Mutating a minibinder against a bacterial response regulator

The target is a bacterial response regulator, with the sequence: METNHKISILVVEDNLDHIELMVKALQKSSRACEIKIARDGQEALEILGLQGKGEKTTKKYIPQLIMLDIRLPKLDGEEVLRKIRNDPRLKLVPVVVLTTSARDDEVKRMYELGANSYIVKPSQFEEFLERIQHIETYWGTINVSPTKSVSFKEEQDES

The starting minibinder was: QSLYGGEITEEQARGALELAREFAKRFDSEEEKEEFERLFEKFLERAREKDPEALIHVVRSLRAGMLNPDPKIQADHQIKQLRKQIAELDQ

Here is the predicted structure of the unmutated complex.
């Protein structure tokens, strides 16, 4: 259960080829990544505990990074982002939008919706996947979670 | 204000500054880079005293931004956001 060196990532993406590429890239990193996949907005909300009233449990899922395709079947990715930003548990979770366009007005809208960044598919996808292979290097340089930051004995993943 | 009860440590503050400087290397303009770094130092000082959650949000935003190799409207957006955050902390 202890995953102090693992980076939990939720990927919300309908395209199976892109999912496979992202998963392969993340698996090339050390054992630092735990990946969950949602293939539409409704599934994303279910995984995040944003559908129905979540009960108090000791195993609430809070990813450290969400990769979100705006163009999702069933539920619009913009609505998913809005719900994330309105939830006290999740409002600080960084969201990187996966988009096919980087026109100035679209980028501005993504930031206004609360996205922390964006990646343009396909032109930026290869470089993004290269960087995400090393996400452990970028993600572990500061611990700002007061509830879990004091315990960092070299946690070994026994499973 | 009932955000975090914890304080930002010196190690966390140094890490945040290092991240901000690494992020600022992506700016094309030396003037924008210097302004961003100046604003981030001011923001960090204010946030440590008044709102550690604001620092956490900005740090995580910068980390997410490091995944994009060449984002548009990055310098202008980041500078504007820091100015907004500082103004909110000063109120």
């Amino acid at each position: 259960m202890e995953t102090n060196h693992k980076i939990s990532i939720l990927v919300v993406e309908d395209n199976l080829d892109h999912i496979e590429l992202m998963v392969k890239a993340l698996q090339k990193s050390s054992r630092a990544c735990e990946i969950k996949i949602a293939r539409d907005g409704q599934e994303a909300l279910e995984i995040l505990g944003l559908q129905g009233k979540g009960e108090k449990t000791t195993k609430k899922y809070i990813p450290q990074l969400i990769m979100l395709d705006i163009r999702l079947p069933k539920l619009d990715g913009e609505e998913v982002l809005r719900k994330i930003r309105n939830d006290p548990r999740l409002k600080l979770v960084p969201v990187v939008v996966l988009t096919t366009s980087a026109r100035d007005d679209e980028v501005k809208r993504m930031y206004e919706l609360g996205a922390n960044s964006y990646i343009v598919k396909p032109s930026q996808f290869e470089e993004f996947l290269e960087r995400i292979q090393h996400i452990e290097t970028y993600w572990g340089t500061i611990n700002v979670s007061p509830t879990k930051s004091v315990s960092f004995k070299e946690e070994q993943d026994e499973s | 204000q009932s955000l975090y009860g914890g304080e930002i440590t010196e190690e966390q503050a140094r890490g945040a500054l290092e991240l901000a400087r690494e992020f600022a290397k992506r700016f094309d303009s030396e003037e924008e880079k210097e302004e961003f770094e100046r604003l981030f130092e001011k923001f960090l000082e204010r946030a440590r005293e008044k709102d550690p959650e604001a620092l956490i949000h900005v740090v995580r935003s910068l980390r997410a931004g490091m995944l994009n190799p060449d984002p548009k409207i990055q310098a202008d957006h980041q500078i504007k956001q820091l100015r907004k955050q500082i103004a909110e902390l000063d109120q």

Every structure and every effect on binding described here is a computational prediction, not a measurement.

1. G15Q+R63N+A64M was predicted to be deleterious relative to the starting design. Binder R63 had rested against target W139 and hydrogen-bonded to its backbone, whereas the shorter N63 bonded to target R131 and touched I135. M64 reached target P94, N116, F128 and I132, and Q15 bonded to target Y138. The binder shifted, however, and its M66 lost a backbone hydrogen bond to target R131. The new contacts may have come at the price of a poorer overall fit.

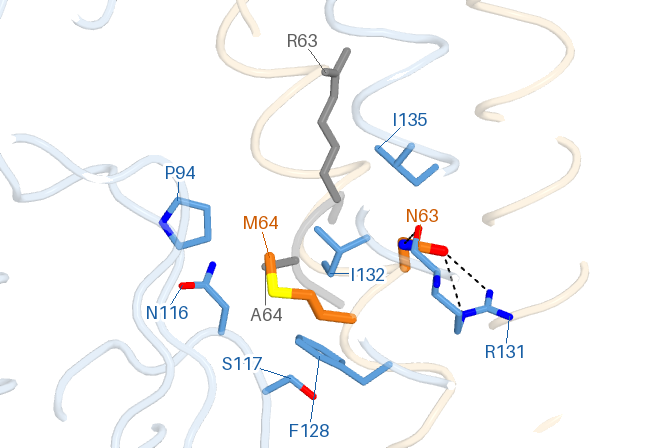
A64M and R63N near target P94, F128, R131 and I135, with old side chains gray, new ones orange and target residues blue. Only one of the repeated predictions is pictured each time, with dashes for its possible hydrogen bonds; the discussion ignores those that don't recur across predictions.

2. F27I+R63Q+K80R was predicted to be beneficial and became the reference. Only position 63 of the three made steady contact: glutamine stayed against target W139 but hydrogen-bonded to the backbone of Y138 instead. The binder settled differently, bringing its Y4, Q12 and A64 against target L92, V144 and N116, respectively. A neutral amide may suit this aromatic patch better than arginine, though the other mutations could have contributed.

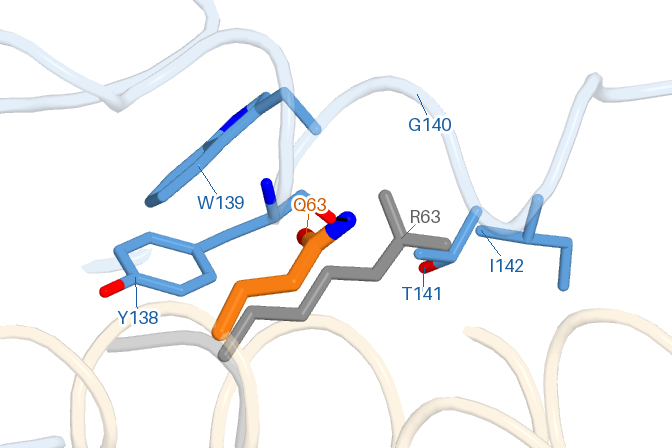
R63Q beside target Y138, W139 and I142.

3. The prediction for A16V+E53M was deleterious. Binder position 16 only grazed target I142 with either side chain. M53, like the glutamate, lay against target L92, but could not form the salt bridge to target K91. That loss is a plausible cause, although a few other contacts also went, including the backbone bond from binder A64 to target S117.

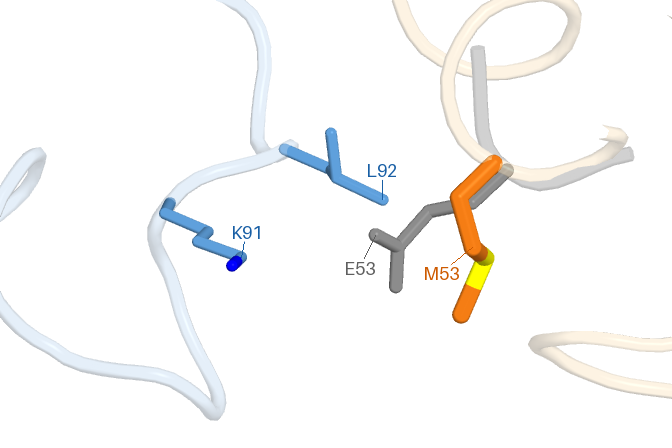
E53M with target K91 and L92.

4. Y4F+H77D was predicted to be strongly deleterious, and no reliable complex emerged. In the reference, binder Y4 lay against target L92 and binder H77 against target Y111. Phenylalanine removes only a hydroxyl, while aspartate puts a short, charged group against an aromatic ring. The latter looks the harsher change, but the two were not separated.

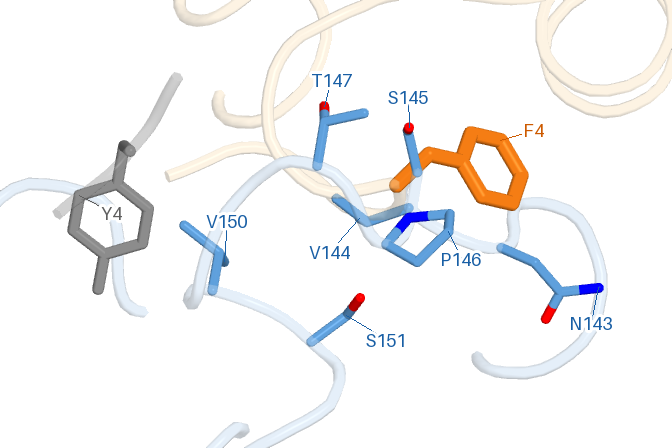
Y4F laid onto the earlier pose, near target V144, S145 and P146.

5. Y4P+R60W+Q74N also came out as strongly deleterious in the prediction, with no dependable placement of the binder. Binder Y4 and R60 had both leaned on target L92, R60 also on P94, and binder Q74 had hydrogen-bonded to target Y111 and S117. Asparagine may be too short for those bonds, tryptophan may crowd the surface, and proline gives up the aromatic ring.

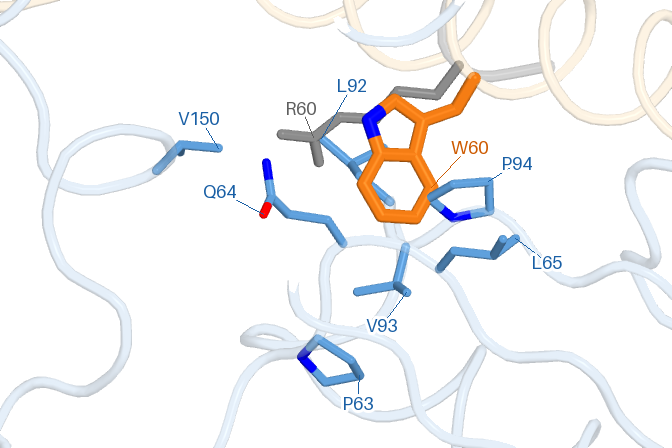
R60W superimposed on the earlier pose, with target L65, L92 and P94.

6. A64P+L67I+P69R was predicted to be severely deleterious and left the binding mode unresolved. Binder A64 had made a backbone hydrogen bond to target S117, L67 had nestled among target F128, R131, Y138 and W139, and P69 had met target Q124, E127 and F128. A proline in helix 3, a beta-branched side chain at 67 and the loss of the loop proline could each distort this closely fitted stretch.

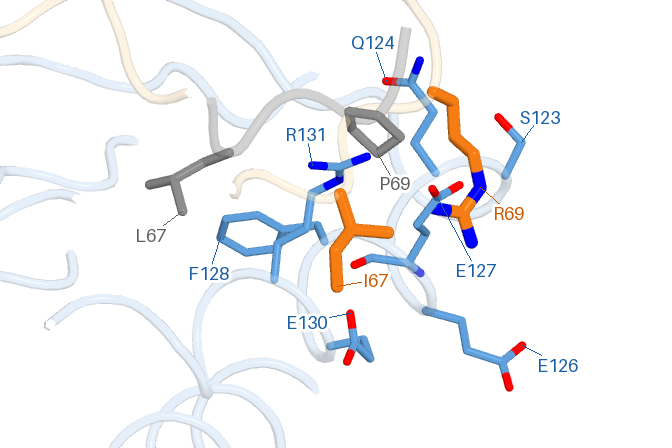
L67I and P69R placed on the earlier pose, near target Q124, E127, F128 and R131.

7. For Y4W+E53V, the predicted effect was deleterious. Binder position 4 left target L92, with the tryptophan lying instead on S145, P146 and F152 near the target's C terminus. V53 hardly reached L92 and had no salt bridge to target K91. The new aromatic contacts apparently did not make up for what was given up at K91 and L92.

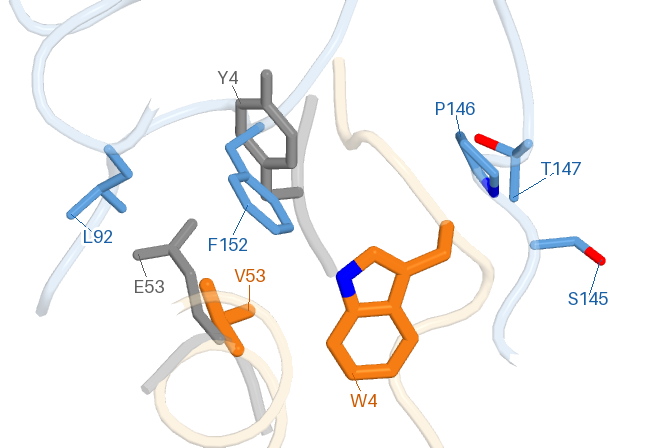
Y4W and E53V with target L92, P146 and F152, the old binder laid onto the new pose.

8. E7R+S61F was predicted to be strongly deleterious. Binder position 7 had no lasting contact before or after. S61 had only brushed target N116, and phenylalanine pressed against it. The binder moved, losing the contact of its I73 with target Y118 and the hydrogen bond from its Q74 to target S117. A large ring at 61 may have levered helix 4 away from that strand.

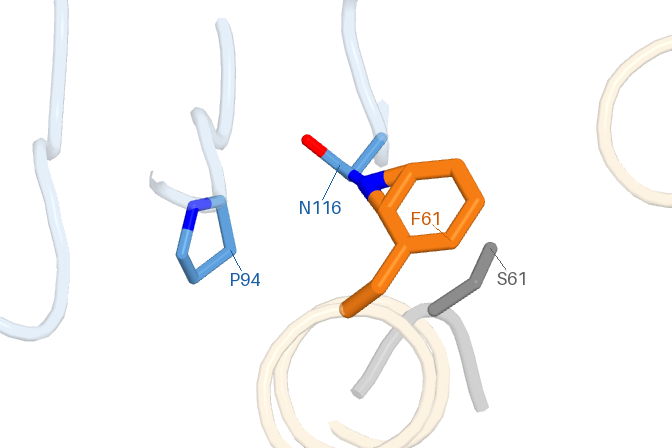
S61F beside target P94 and N116.

9. H57Y+I73R was predicted to be beneficial, and this mutant became the reference. Like the histidine, binder Y57 lay on target L92, but it added hydrogen bonds to target N116 and the backbone of G114. Binder I73 had simply rested on target Y118. Arginine kept that contact while bonding to Y118 and the backbone of target A102 and forming a salt bridge with target D104. Both longer side chains preserved the packing and reached polar partners, so either could account for the gain.

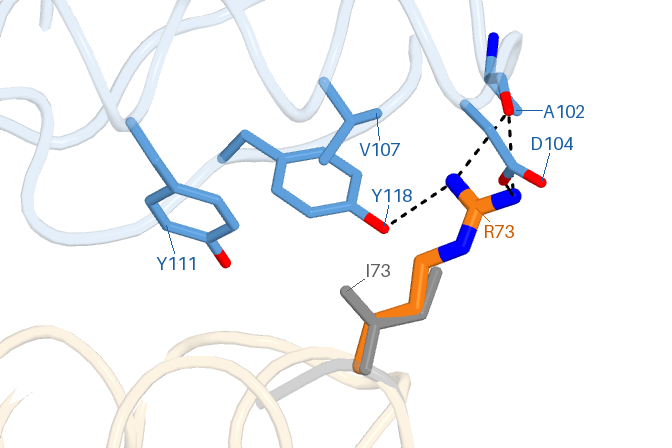
I73R among target A102, D104, V107, Y111 and Y118.

10. L3I+V59I was neutral in the prediction and was not carried forward. Binder position 3 traded a contact with target R89 for a main-chain hydrogen bond with target T147, and position 59 moved from target V144 to I142. These conservative mutations seem to have exchanged contacts of similar worth.

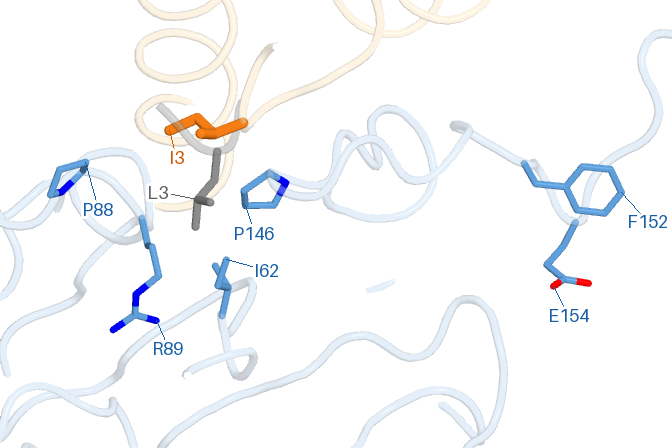
L3I near target R89, P146 and F152.

11. A beneficial effect was predicted for R26Y+P71A, which became the reference. Binder R26 had placed a positive charge near target R131, and tyrosine removed that likely repulsion while scarcely touching it. Position 71 made no steady contact, but replacing a proline at the start of helix 4 may have let its neighbors adjust. Binder N68 and D70 gained contacts with target Y118, and binder R73 closed on target D104, while binder L67 and P69 lost touch with target Y138 and F128, respectively.

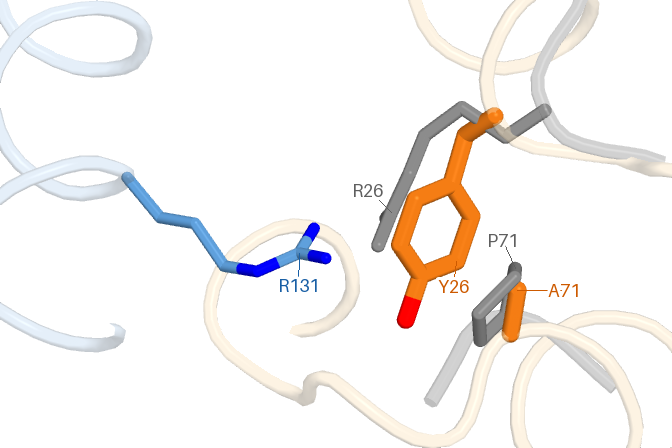
R26Y and P71A, with target R131.

12. E18I+E53L+L67A was predicted to be strongly deleterious, yielding no credible complex. Binder E18 had made no steady contact, but E53 had paired with target K91, and L67 had sat among target F128, R131, I132 and I135. Alanine would leave that largely hydrophobic site underfilled, and leucine at 53 cannot form the salt bridge, so there were two likely liabilities.

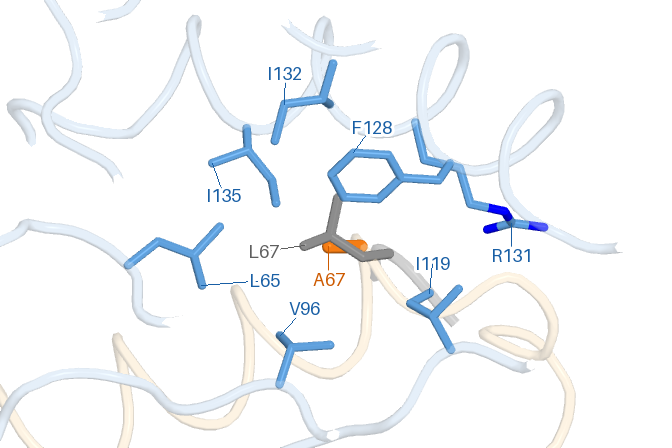
L67A laid onto the earlier pose, facing target F128, R131, I132 and I135.

13. With Y4W+E18P the prediction was severely deleterious, and the binder could not be placed with confidence. Binder Y4 had by now come to lie along target V144, S145 and P146. Tryptophan there had still allowed a complex in mutant 7, so suspicion falls more on the proline, which could disrupt helix 1 even from a position off the interface.

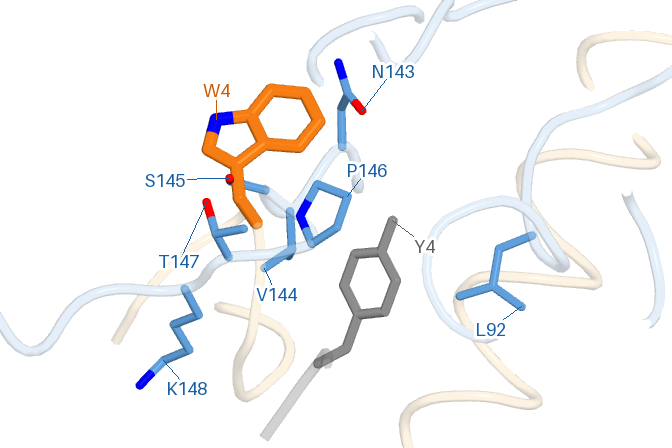
Y4W overlaid on the earlier pose, along target V144, S145 and P146.

14. E18V+H77M was predicted to be strongly deleterious. Binder V18 picked up target I142, and M77 stayed on target Y111 as histidine had. The binder shifted, though, and the recently gained contacts of its N68 and D70 with target Y118 disappeared, as did the packing of its R73 on target D104. The new hydrophobic contact may have favored a poorer orientation, but which mutation drove the shift is unclear.

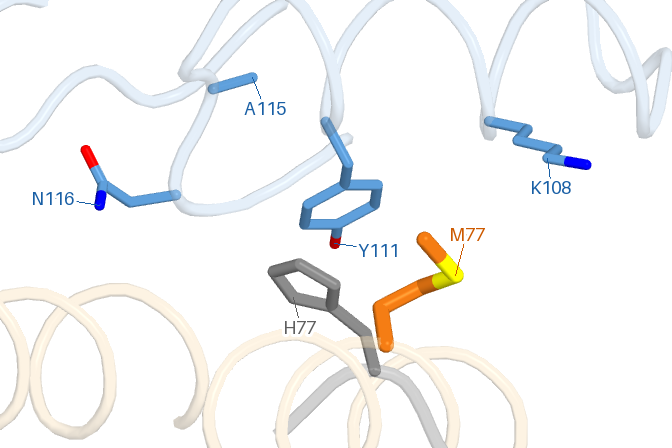
H77M near target K108, Y111 and N116.

15. Y4F+Y57L+R73V gave a strongly deleterious prediction and no trustworthy pose. Leucine cannot make the hydrogen bond from binder Y57 to target N116, and valine cannot reproduce the polar contacts of binder R73 with target A102, D104 and Y118. This fits the gain in mutant 9, although Y4F also altered the ring lying along target V144 to P146.

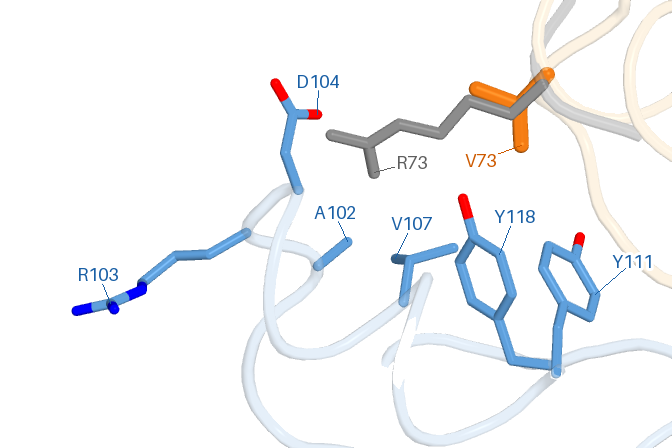
R73V set onto the earlier pose, with target A102, D104, V107 and Y118.

16. S61H+Q63I+N68D was predicted to be strongly deleterious, although many local contacts survived. Binder H61 bonded to target N116 as serine had, and D68 kept the bond to the backbone of target Y118 while adding one to Y111. I63 still lay on target I135, Y138 and W139 but could not bond to the Y138 backbone. Binder Y57 and D70 also lost their hydrogen bonds to target N116 and Y118, respectively, suggesting that retained packing did not compensate for a disturbed polar network.

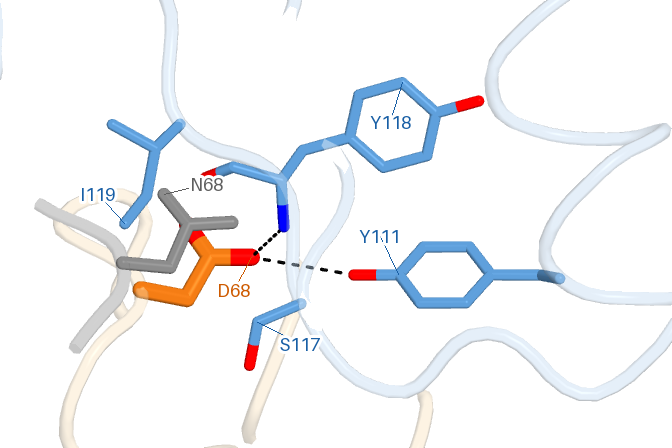
N68D with target Y111, S117, Y118 and I119.

17. The predicted effect of L3S+H77L+Q78A was deleterious. Binder L3 and Q78 lost only glancing contacts, with target S145 and N116, and L77 remained on target Y111. Elsewhere, binder Y4 came off target P146, R73 no longer packed on target D104, and Q74 lost its bond to the backbone of target N116. These indirect losses may explain more than the mutated positions themselves do.

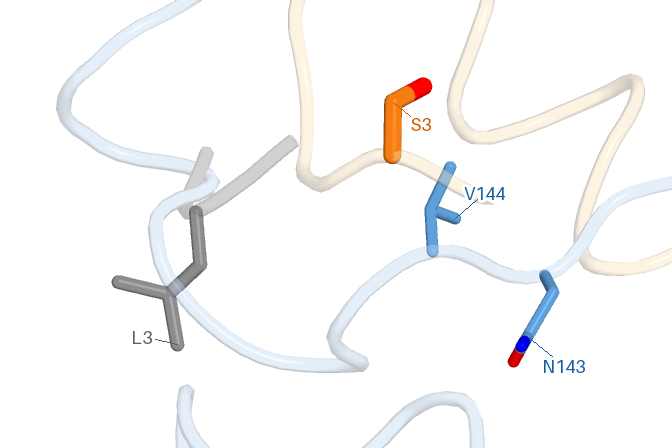
L3S near target N143 and V144, with the old binder laid onto the new pose.

18. L3K+E53K was predicted to be strongly deleterious. Neither lysine made steady contact with the target. Binder position 53 lost both target L92 and the salt bridge to K91, and the reversed charge would be expected to repel that lysine. Packing by binder Y4, R73 and Q74 also diminished, consistent with a loosening across the interface.

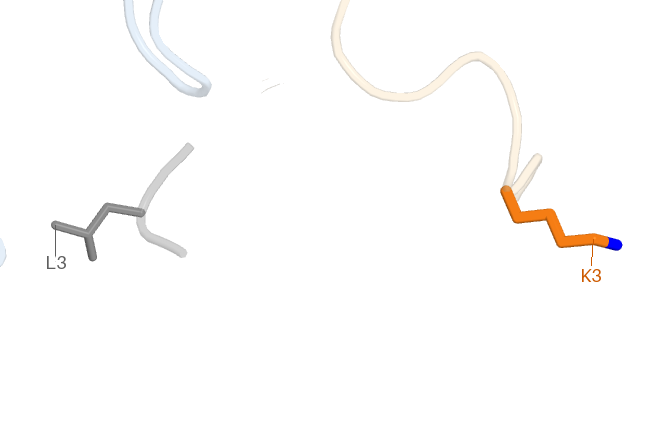
L3K, with the old binder laid onto the new pose and no target residue close enough to draw.

The best design was mutant 11, carrying R26Y+F27I+H57Y+R63Q+P71A+I73R+K80R. It was predicted to be far better than the start, with a confidently modelled interface. Its sequence was: QSLYGGEITEEQARGALELAREFAKYIDSEEEKEEFERLFEKFLERAREKDPEALIYVVRSLQAGMLNPDAKRQADHQIRQLRKQIAELDQ

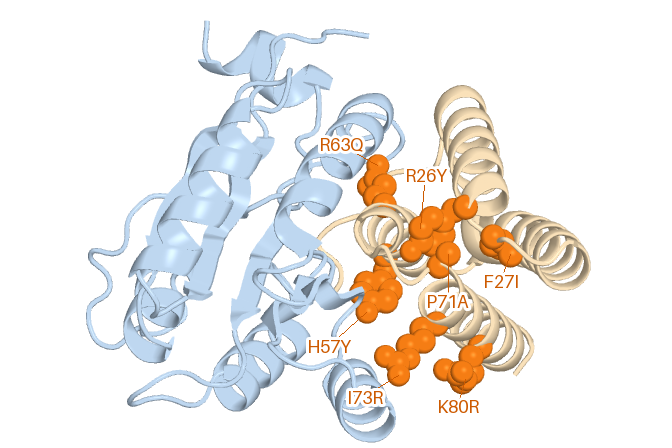
The whole final complex, with the target pale blue, the binder pale orange and side chains that differ from the start as orange spheres.

Because mutations always came in groups, the preferences at single positions are inferences. The predictions favor an interface carried by binder helix 3, the following loop and helix 4. Its hydrophobic part has leucine at 67 against target F128, I132 and I135, aliphatic side chains at 55, 56 and 59 on target I142, and tyrosine at 4 along target V144 to P146. Binder L19 and E22 also meet target Y138.

Around these, the predictions favor side chains that both pack and make polar bonds: glutamate at 53 for target K91 and L92, tyrosine at 57 for target L92 and N116, glutamine at 63 for target Y138 and W139, and arginine at 73 for target D104 and Y118. Binder N68, D70 and Q74 complete the network around target S117 and Y118, with small residues at 61 and 64 and histidine at 77 against target Y111.

The predictions argue against positive charge near target K91 or at binder position 26 near target R131, bulk at 61, shrinking L67, prolines within the helices, and hydrophobic replacements for the polar anchors. Every mutant that changed binder E18, E53 or H77 was predicted to do worse, and added contacts were a poor guide when the existing hydrogen bonds were lost.